Fitting a nanobody to a cellobiose-specific IIB protein

A surface that mixes charged and oily groups poses a double problem for a binder, which must cover the nonpolar parts without cutting the charges off from water or a partner. The site considered here, on the cellobiose-specific IIB component of a Bacillaceae phosphotransferase system, set arginines and an aspartate beside proline, valine and aromatic rings.

Target sequence: MKRILLACSAGMSTSMVVSKMKKAAETLGEEYYIYAIPEGAIEEELQAHHDEVVVIMLGPQVRFARRATEKRAAPYGIPVDVMDVRLYGTADGEKLLQKALQLAKQRQ

Starting nanobody (VHH): EVKLVESGGGLVQPGGSLRLSCAASGSISSLFIMGWYRQTPGKQRDLVADIDRNGYTMYGDSVKGRFTISRDNTKNTVYLQMNSLKPEDTAVYYCYGLTRGGNLYWGQGTQVTVSS

The two are predicted to dock like this:
Amino acid sequence: MKRILLACSAGMSTSMVVSKMKKAAETLGEEYYIYAIPEGAIEEELQAHHDEVVVIMLGPQVRFARRATEKRAAPYGIPVDVMDVRLYGTADGEKLLQKALQLAKQRQ
Amino acid sequence: EVKLVESGGGLVQPGGSLRLSCAASGSISSLFIMGWYRQTPGKQRDLVADIDRNGYTMYGDSVKGRFTISRDNTKNTVYLQMNSLKPEDTAVYYCYGLTRGGNLYWGQGTQVTVSS
């Protein structure tokens, strides 16, 4: 199953974003494992699941990690982006999923 | 509640400059990201620029190199220096803030008009 990896800072909730993205994926009839981890866990997650992860979306609060995350994901061809603050703050799962899938297609 | 108050908008000729300010007040202890979106009629709000408390910035592609965002954490105020203004920059500029927990707040907007 393909994975859409969201990363956030510890103690912050992205559960509504994840829930809304899952609902959007169900409406499209697409099977993705959509989940969030702390930003500090990204390297371990890639070591375990890089073959399944198709895109990494960073929460706007962890934007400082973009360059390092891009470097860690580059050997696997996994694109990385920072979620738009407006879309994150309104939990717009449909537009966030669209962006994630657009980026995932670019990995080829 | 967080309240955001914009100032500094107005009318300017092409090639001119403006400086916008946005001051935050209220329950601001968790306010992490502050910045600006702009609204052109018939379009969605587009990112102009934002900055977090640690100084990390993001810019929209159309404003890179012309606009500079800065932040004074002691005053809970962000500033947008807009140089080399073009008619395409005409919009309502909305200040926004995002808390560490993900709550989003908007100002009421300030009009910027770039016209000869």

All structures and effects described here came from computation, and none from experiment. Residues are numbered sequentially along each chain, without an antibody numbering scheme.

In the starting model, the binder's CDR2 gathered around target R63, with D50 forming a salt bridge and Y56 and M58 lying against it. In CDR3, Y96 and L98 met target V85, while framework residues Y37, R45 and W106 engaged target R86. Each step was made on the best design so far, called the working design, and judged against it.

The binder was first altered by Y56V and M58K in CDR2. Its predicted grip was thereby greatly loosened, and the changes were dropped. Y56 had rested against target R63 and F64, and M58 against R63 and V82. The variant could not be placed reliably, so the cause is an inference: valine offers less surface than tyrosine, and lysine would bring positive charge near an arginine.

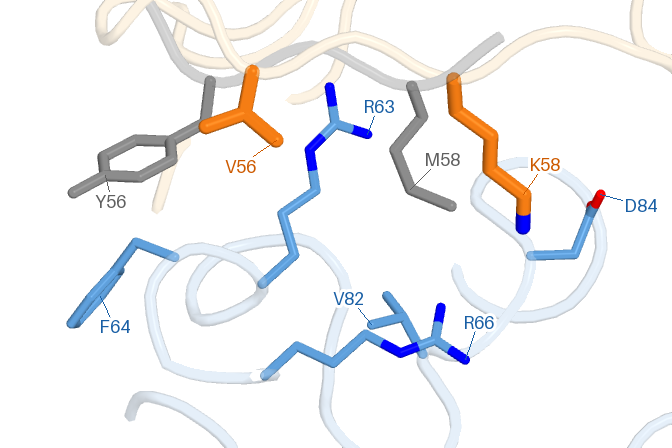
Y56V and M58K near target R63, F64 and V82, with old side chains gray, new ones orange and target residues blue. These views use one predicted model apiece and draw its polar contacts as dashes; only those that persist from model to model count as bonds in the text.

Y56D and T57E in CDR2 and R100I in CDR3, when placed in the working design, shifted predicted binding unfavorably and were not kept. D56 formed a salt bridge with target R63 but lacked the tyrosine's contact with F64, and E57 found no lasting partner. I100 preserved a backbone hydrogen bond to target Q61 but gave up M12. The new charge pair apparently did not repay the lost packing.

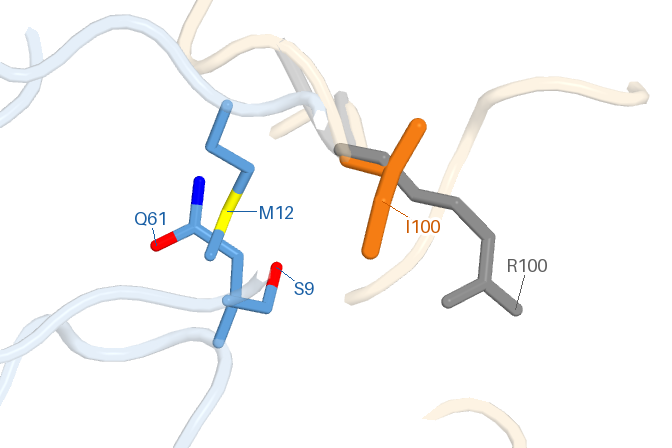
R100I beside target S9, M12 and Q61.

With I51Y in CDR2 and L98F in CDR3, predicted binding improved, and this became the working design. F98 lay against the same target residues as the leucine, P60, Q61, V85 and Y88, and its broader ring may have covered this largely nonpolar patch more fully. Position 51 only grazed target R63 before and after. Elsewhere, binder Q44 gained a hydrogen bond to target R86, and binder D52 came against R63. Neither change could be credited alone.

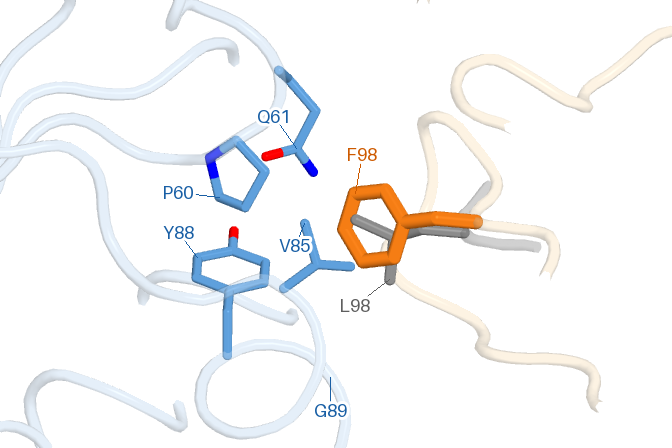
L98F among target P60, Q61, V85 and Y88.

The binder was next altered by S30I and L31I in CDR1. Its modelled grip stayed about as it was, and the changes were left out. Neither position had a lasting contact with the target in either form, so the isoleucines presumably had nothing there to cover.

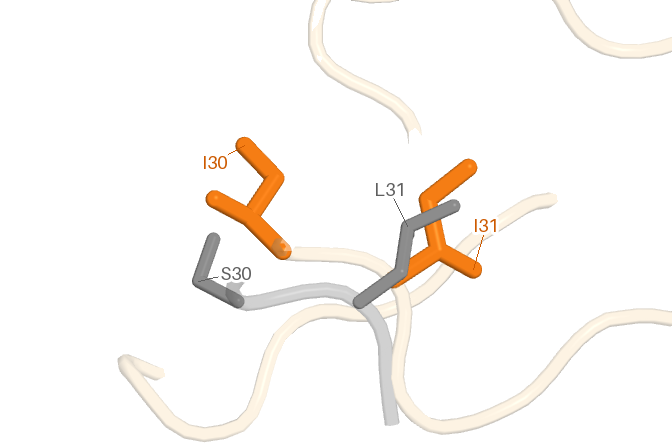
S30I and L31I, with no target residue near enough to draw.

Y51I in CDR2 and G101P in CDR3, placed in the working design, shifted predicted binding sharply for the worse and were discarded. Y51 had only brushed target R63, G101 had no steady partner, and the variant yielded no dependable bound structure, so contacts did not explain the loss. Proline restricts the backbone far more than glycine does and may have distorted the loop.

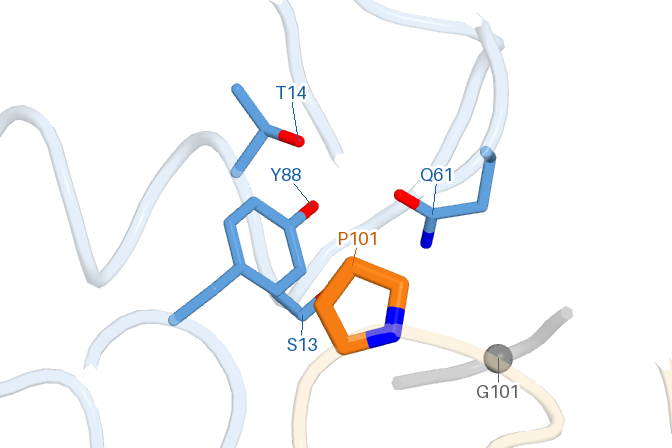
G101P, overlaid on the earlier design's pose, near target S13, T14, Q61 and Y88.

With Y51I, F98L and G101P, computed binding weakened greatly, and the working design stood. P101 reached target V17 and Y88, but L98 held only P60 and Y88, losing Q61 and V85. Binder Y37 also lost its hydrogen bond to target D84. New contacts in one place can evidently come with losses across the rest of an interface.

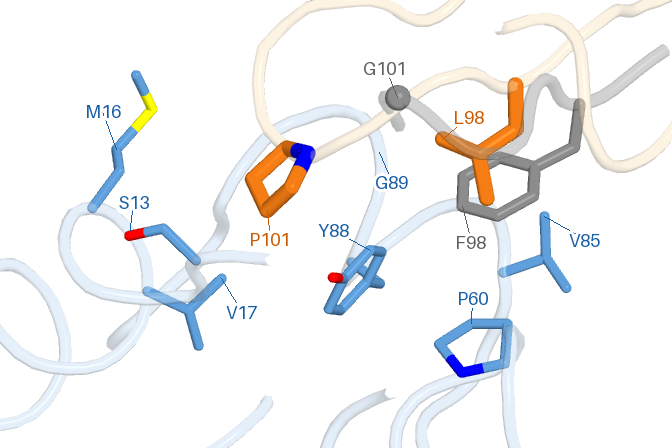
F98L and G101P with target V17, P60, V85 and Y88.

CDR3 was then altered by Y96L and F98V. The expected grip was much loosened, and both changes were rejected. Where Y96 had leaned on target V85, leucine scarcely reached it, and V98 retained only V85 from the phenylalanine's patch. Binder Y37 lost its hydrogen bonds to target D84 and the R86 backbone. The smaller side chains probably could not span the surface the rings had covered.

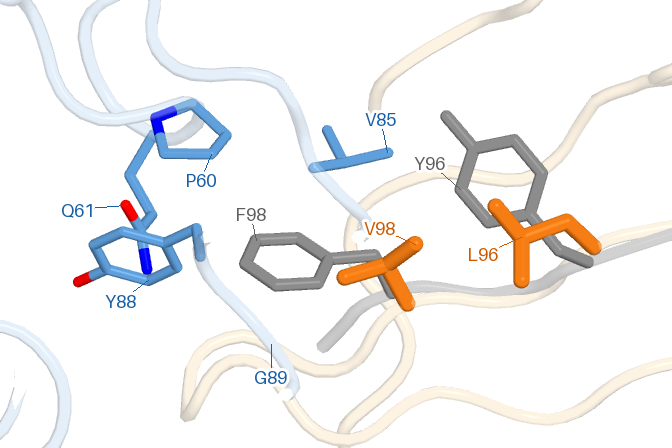
F98V and Y96L facing target P60, Q61, V85 and Y88.

Y56H, R100S and L104Y, introduced together, moved predicted binding far in the unfavorable direction and were set aside. Y56 had made a backbone hydrogen bond to target R63 and touched F64, R100 had made one to Q61, and L104 in CDR3 had lain against R86. No trustworthy placement emerged for the variant, leaving it unclear which change did the harm.

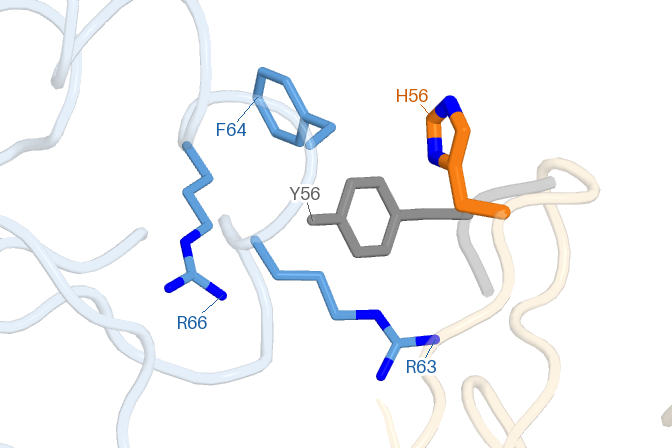
Y56H beside target R63, F64 and R66.

With N54D in CDR2 and G102A and N103V in CDR3, predicted binding improved, and all three changes entered the working design. G102 had merely skimmed target Q61 and G89, whereas alanine settled against Y88. Position 54 still only grazed target F64, and 103 remained without a steady partner. The added methyl contact was the visible difference, but an aspartate near an arginine-rich site or a shift in loop shape could also have helped.

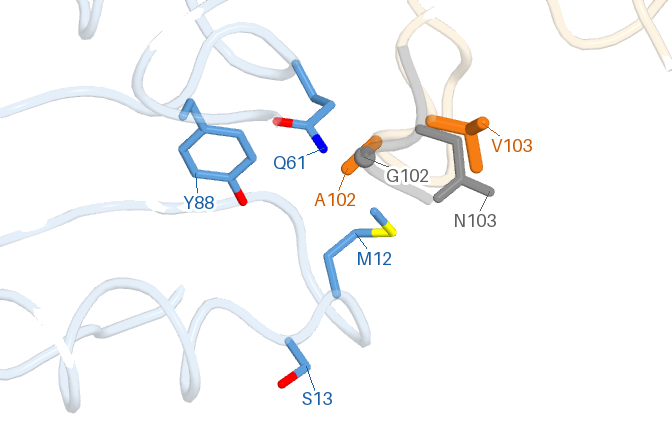
G102A and N103V near target M12, S13, Q61 and Y88.

The binder was altered by D54N, A102G and V103P. Its predicted hold was thereby greatly loosened, so the changes were dropped. Position 54 lost its faint touch on target F64, and 102 lost Y88. Position 103 had no lasting contact either way, but proline there may have bent CDR3 into a less suitable shape.

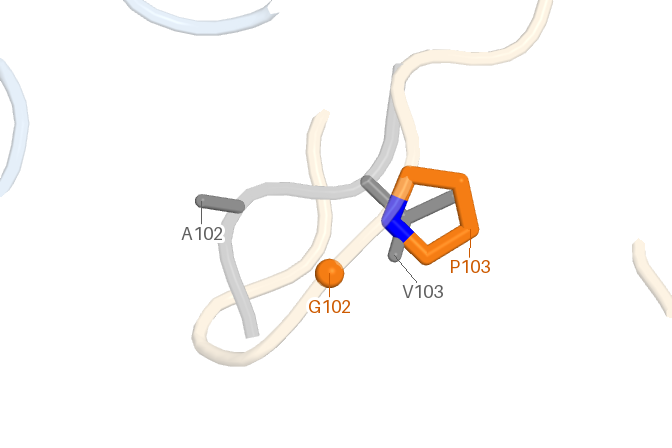
A102G and V103P, with the old binder overlaid on the new pose and no target residue close enough to draw.

Y56E, F98Y and R100T, when placed in the working design, shifted computed binding strongly for the worse and were not adopted. E56 kept the backbone hydrogen bond to target R63 but lost F64. Y98 retained target P60 and V85 but not Q61 or Y88, and binder A102 also parted from Y88, although T100 made a backbone hydrogen bond to Q61. A hydroxyl may be awkward to bury at 98, though losing the ring at 56 could matter as much.

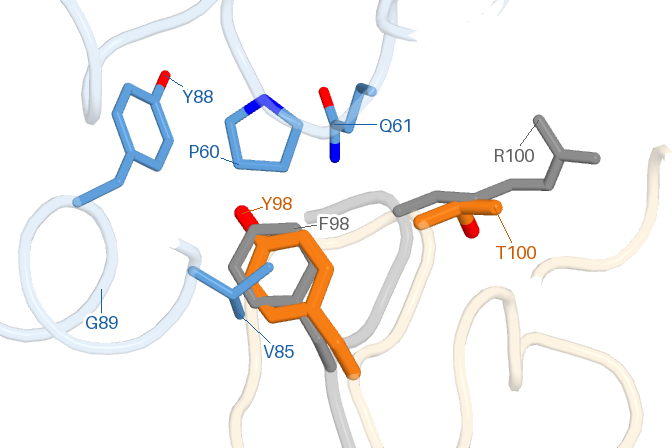
F98Y and R100T with target P60, Q61, V85 and Y88.

With I33R in CDR1 and D52R in CDR2, predicted binding weakened severely, and the working design was retained. Both original residues had touched target R63, D52 through a salt bridge. The variant had no reliable bound model, but repulsion is a natural reading, since an acidic partner was removed and two positive charges were set beside an arginine.

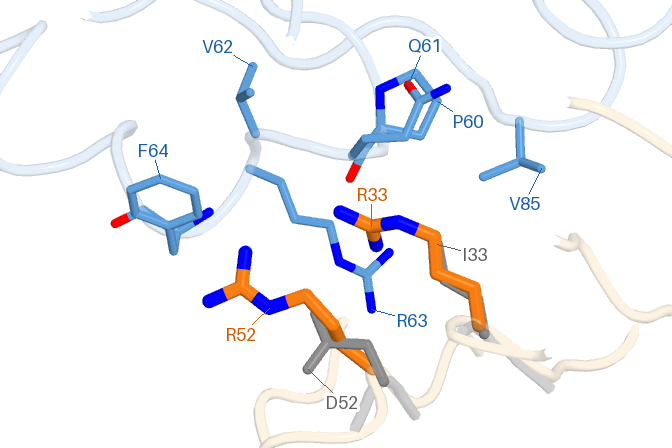
I33R and D52R, overlaid on the earlier design's pose, around target P60, R63, F64 and V85.

The binder was altered by Y96R and F98H. Its modelled grip slackened greatly, and the pair was discarded. Both rings had covered target V85, with F98 extending to P60, Q61 and Y88. The new contacts could not be established, but more polar side chains plausibly suited this patch poorly, particularly a positive one near target R86.

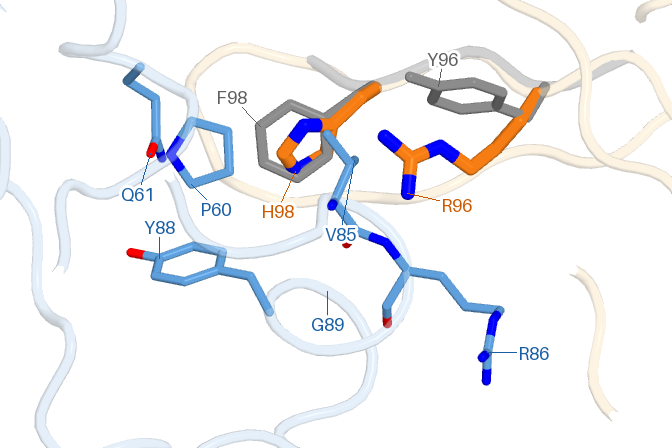
F98H and Y96R, overlaid on the earlier design's pose, near target P60, V85, R86 and Y88.

L31I in CDR1 and R53K in CDR2, placed in the working design, left predicted binding about where it was and were not carried forward. Both were conservative exchanges at positions that did not steadily engage the target before or after.

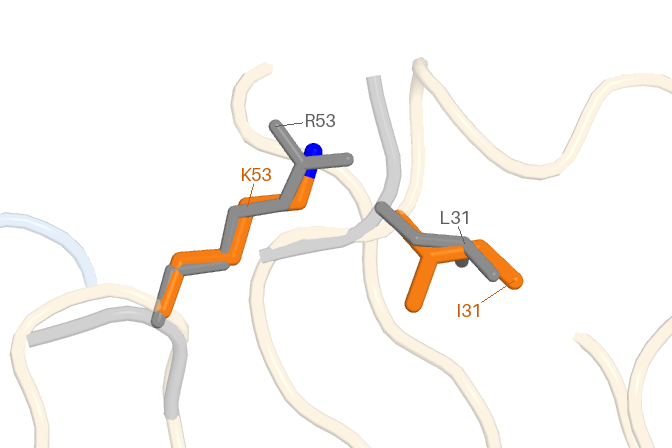
L31I and R53K, with no target residue within drawing range.

With Y96T and L104S, expected binding weakened, and neither change was kept. Y96 had met target V85 and L104 had met G89, but the short polar replacements held on to nothing. Binder F98 traded target P60 and Q61 for R86, which suggests that these neighbors had helped to seat its ring.

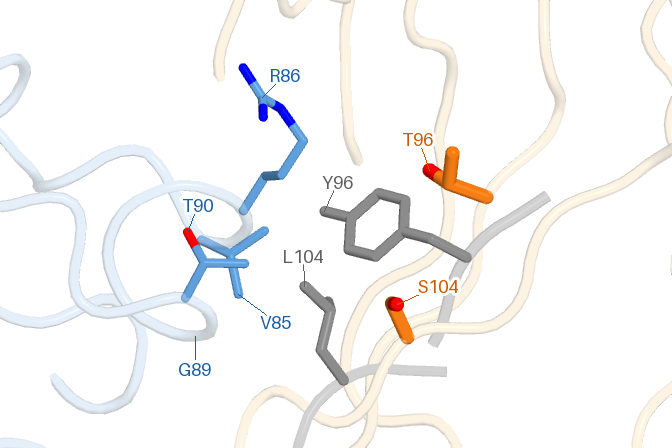
L104S and Y96T near target V85, R86, G89 and T90.

The binder was altered by R53K and A102G. Its predicted grip remained much the same, and the working design stayed. Position 53 again had no steady partner, while glycine gave up target Y88 and only brushed Q61 and G89. The alanine's contact therefore seemed dispensable. By inference, the earlier gain owed more to N54D or N103V, and the loss that followed it to D54N or V103P.

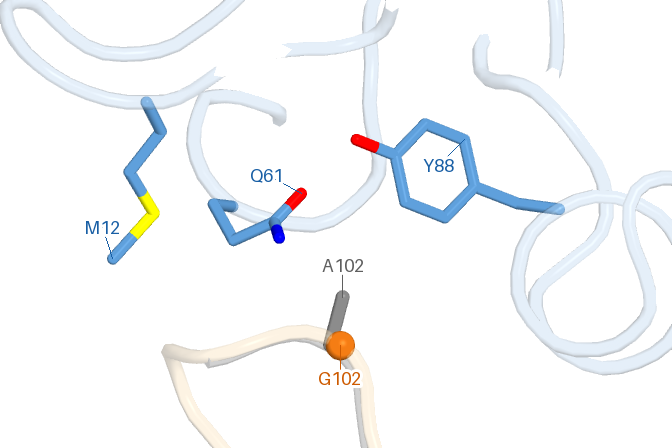
A102G beside target M12, Q61 and Y88.

The best design overall carried I51Y, N54D, L98F, G102A and N103V. It was predicted to bind far better than the starting nanobody, with moderate confidence in its modelled interface.

Final sequence: EVKLVESGGGLVQPGGSLRLSCAASGSISSLFIMGWYRQTPGKQRDLVADYDRDGYTMYGDSVKGRFTISRDNTKNTVYLQMNSLKPEDTAVYYCYGFTRGAVLYWGQGTQVTVSS

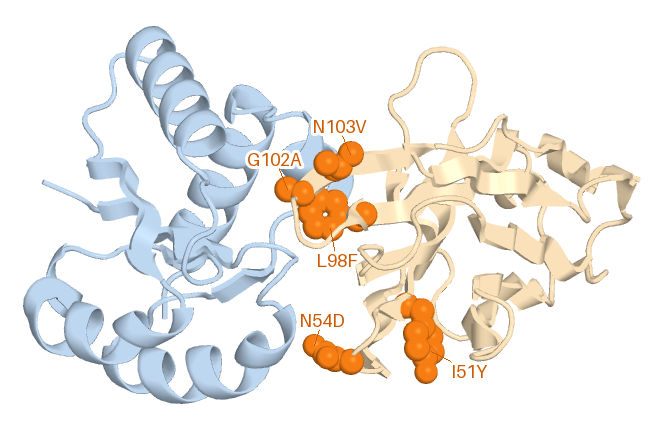
The whole final complex, with the target pale blue, the binder pale orange and side chains that differ from the start as orange spheres.

Because changes always came in groups, the lessons for single positions remain inferences. Over the target's P60, Q61, V85 and Y88 patch, the predictions favored phenylalanine at binder position 98, supported by tyrosine at 96 and leucine at 104. Around target R63, they favored keeping the binder's acidic D50 and D52, nonpolar I33 and M58, and a tyrosine at 56 that also reached target F64. Framework residues Y37, Q44, R45 and W106 were never varied, but supplied hydrogen bonds and packing around target D84 and R86. Aspartate at 54, valine at 103 and tyrosine at 51 accompanied gains with little direct contact, while the exchanges at 30, 31 and 53 made little difference. The predictions argued against new positive charge beside target R63, smaller or more polar replacements for the binder's rings at 56, 96 and 98, and proline at 101 or 103 in CDR3.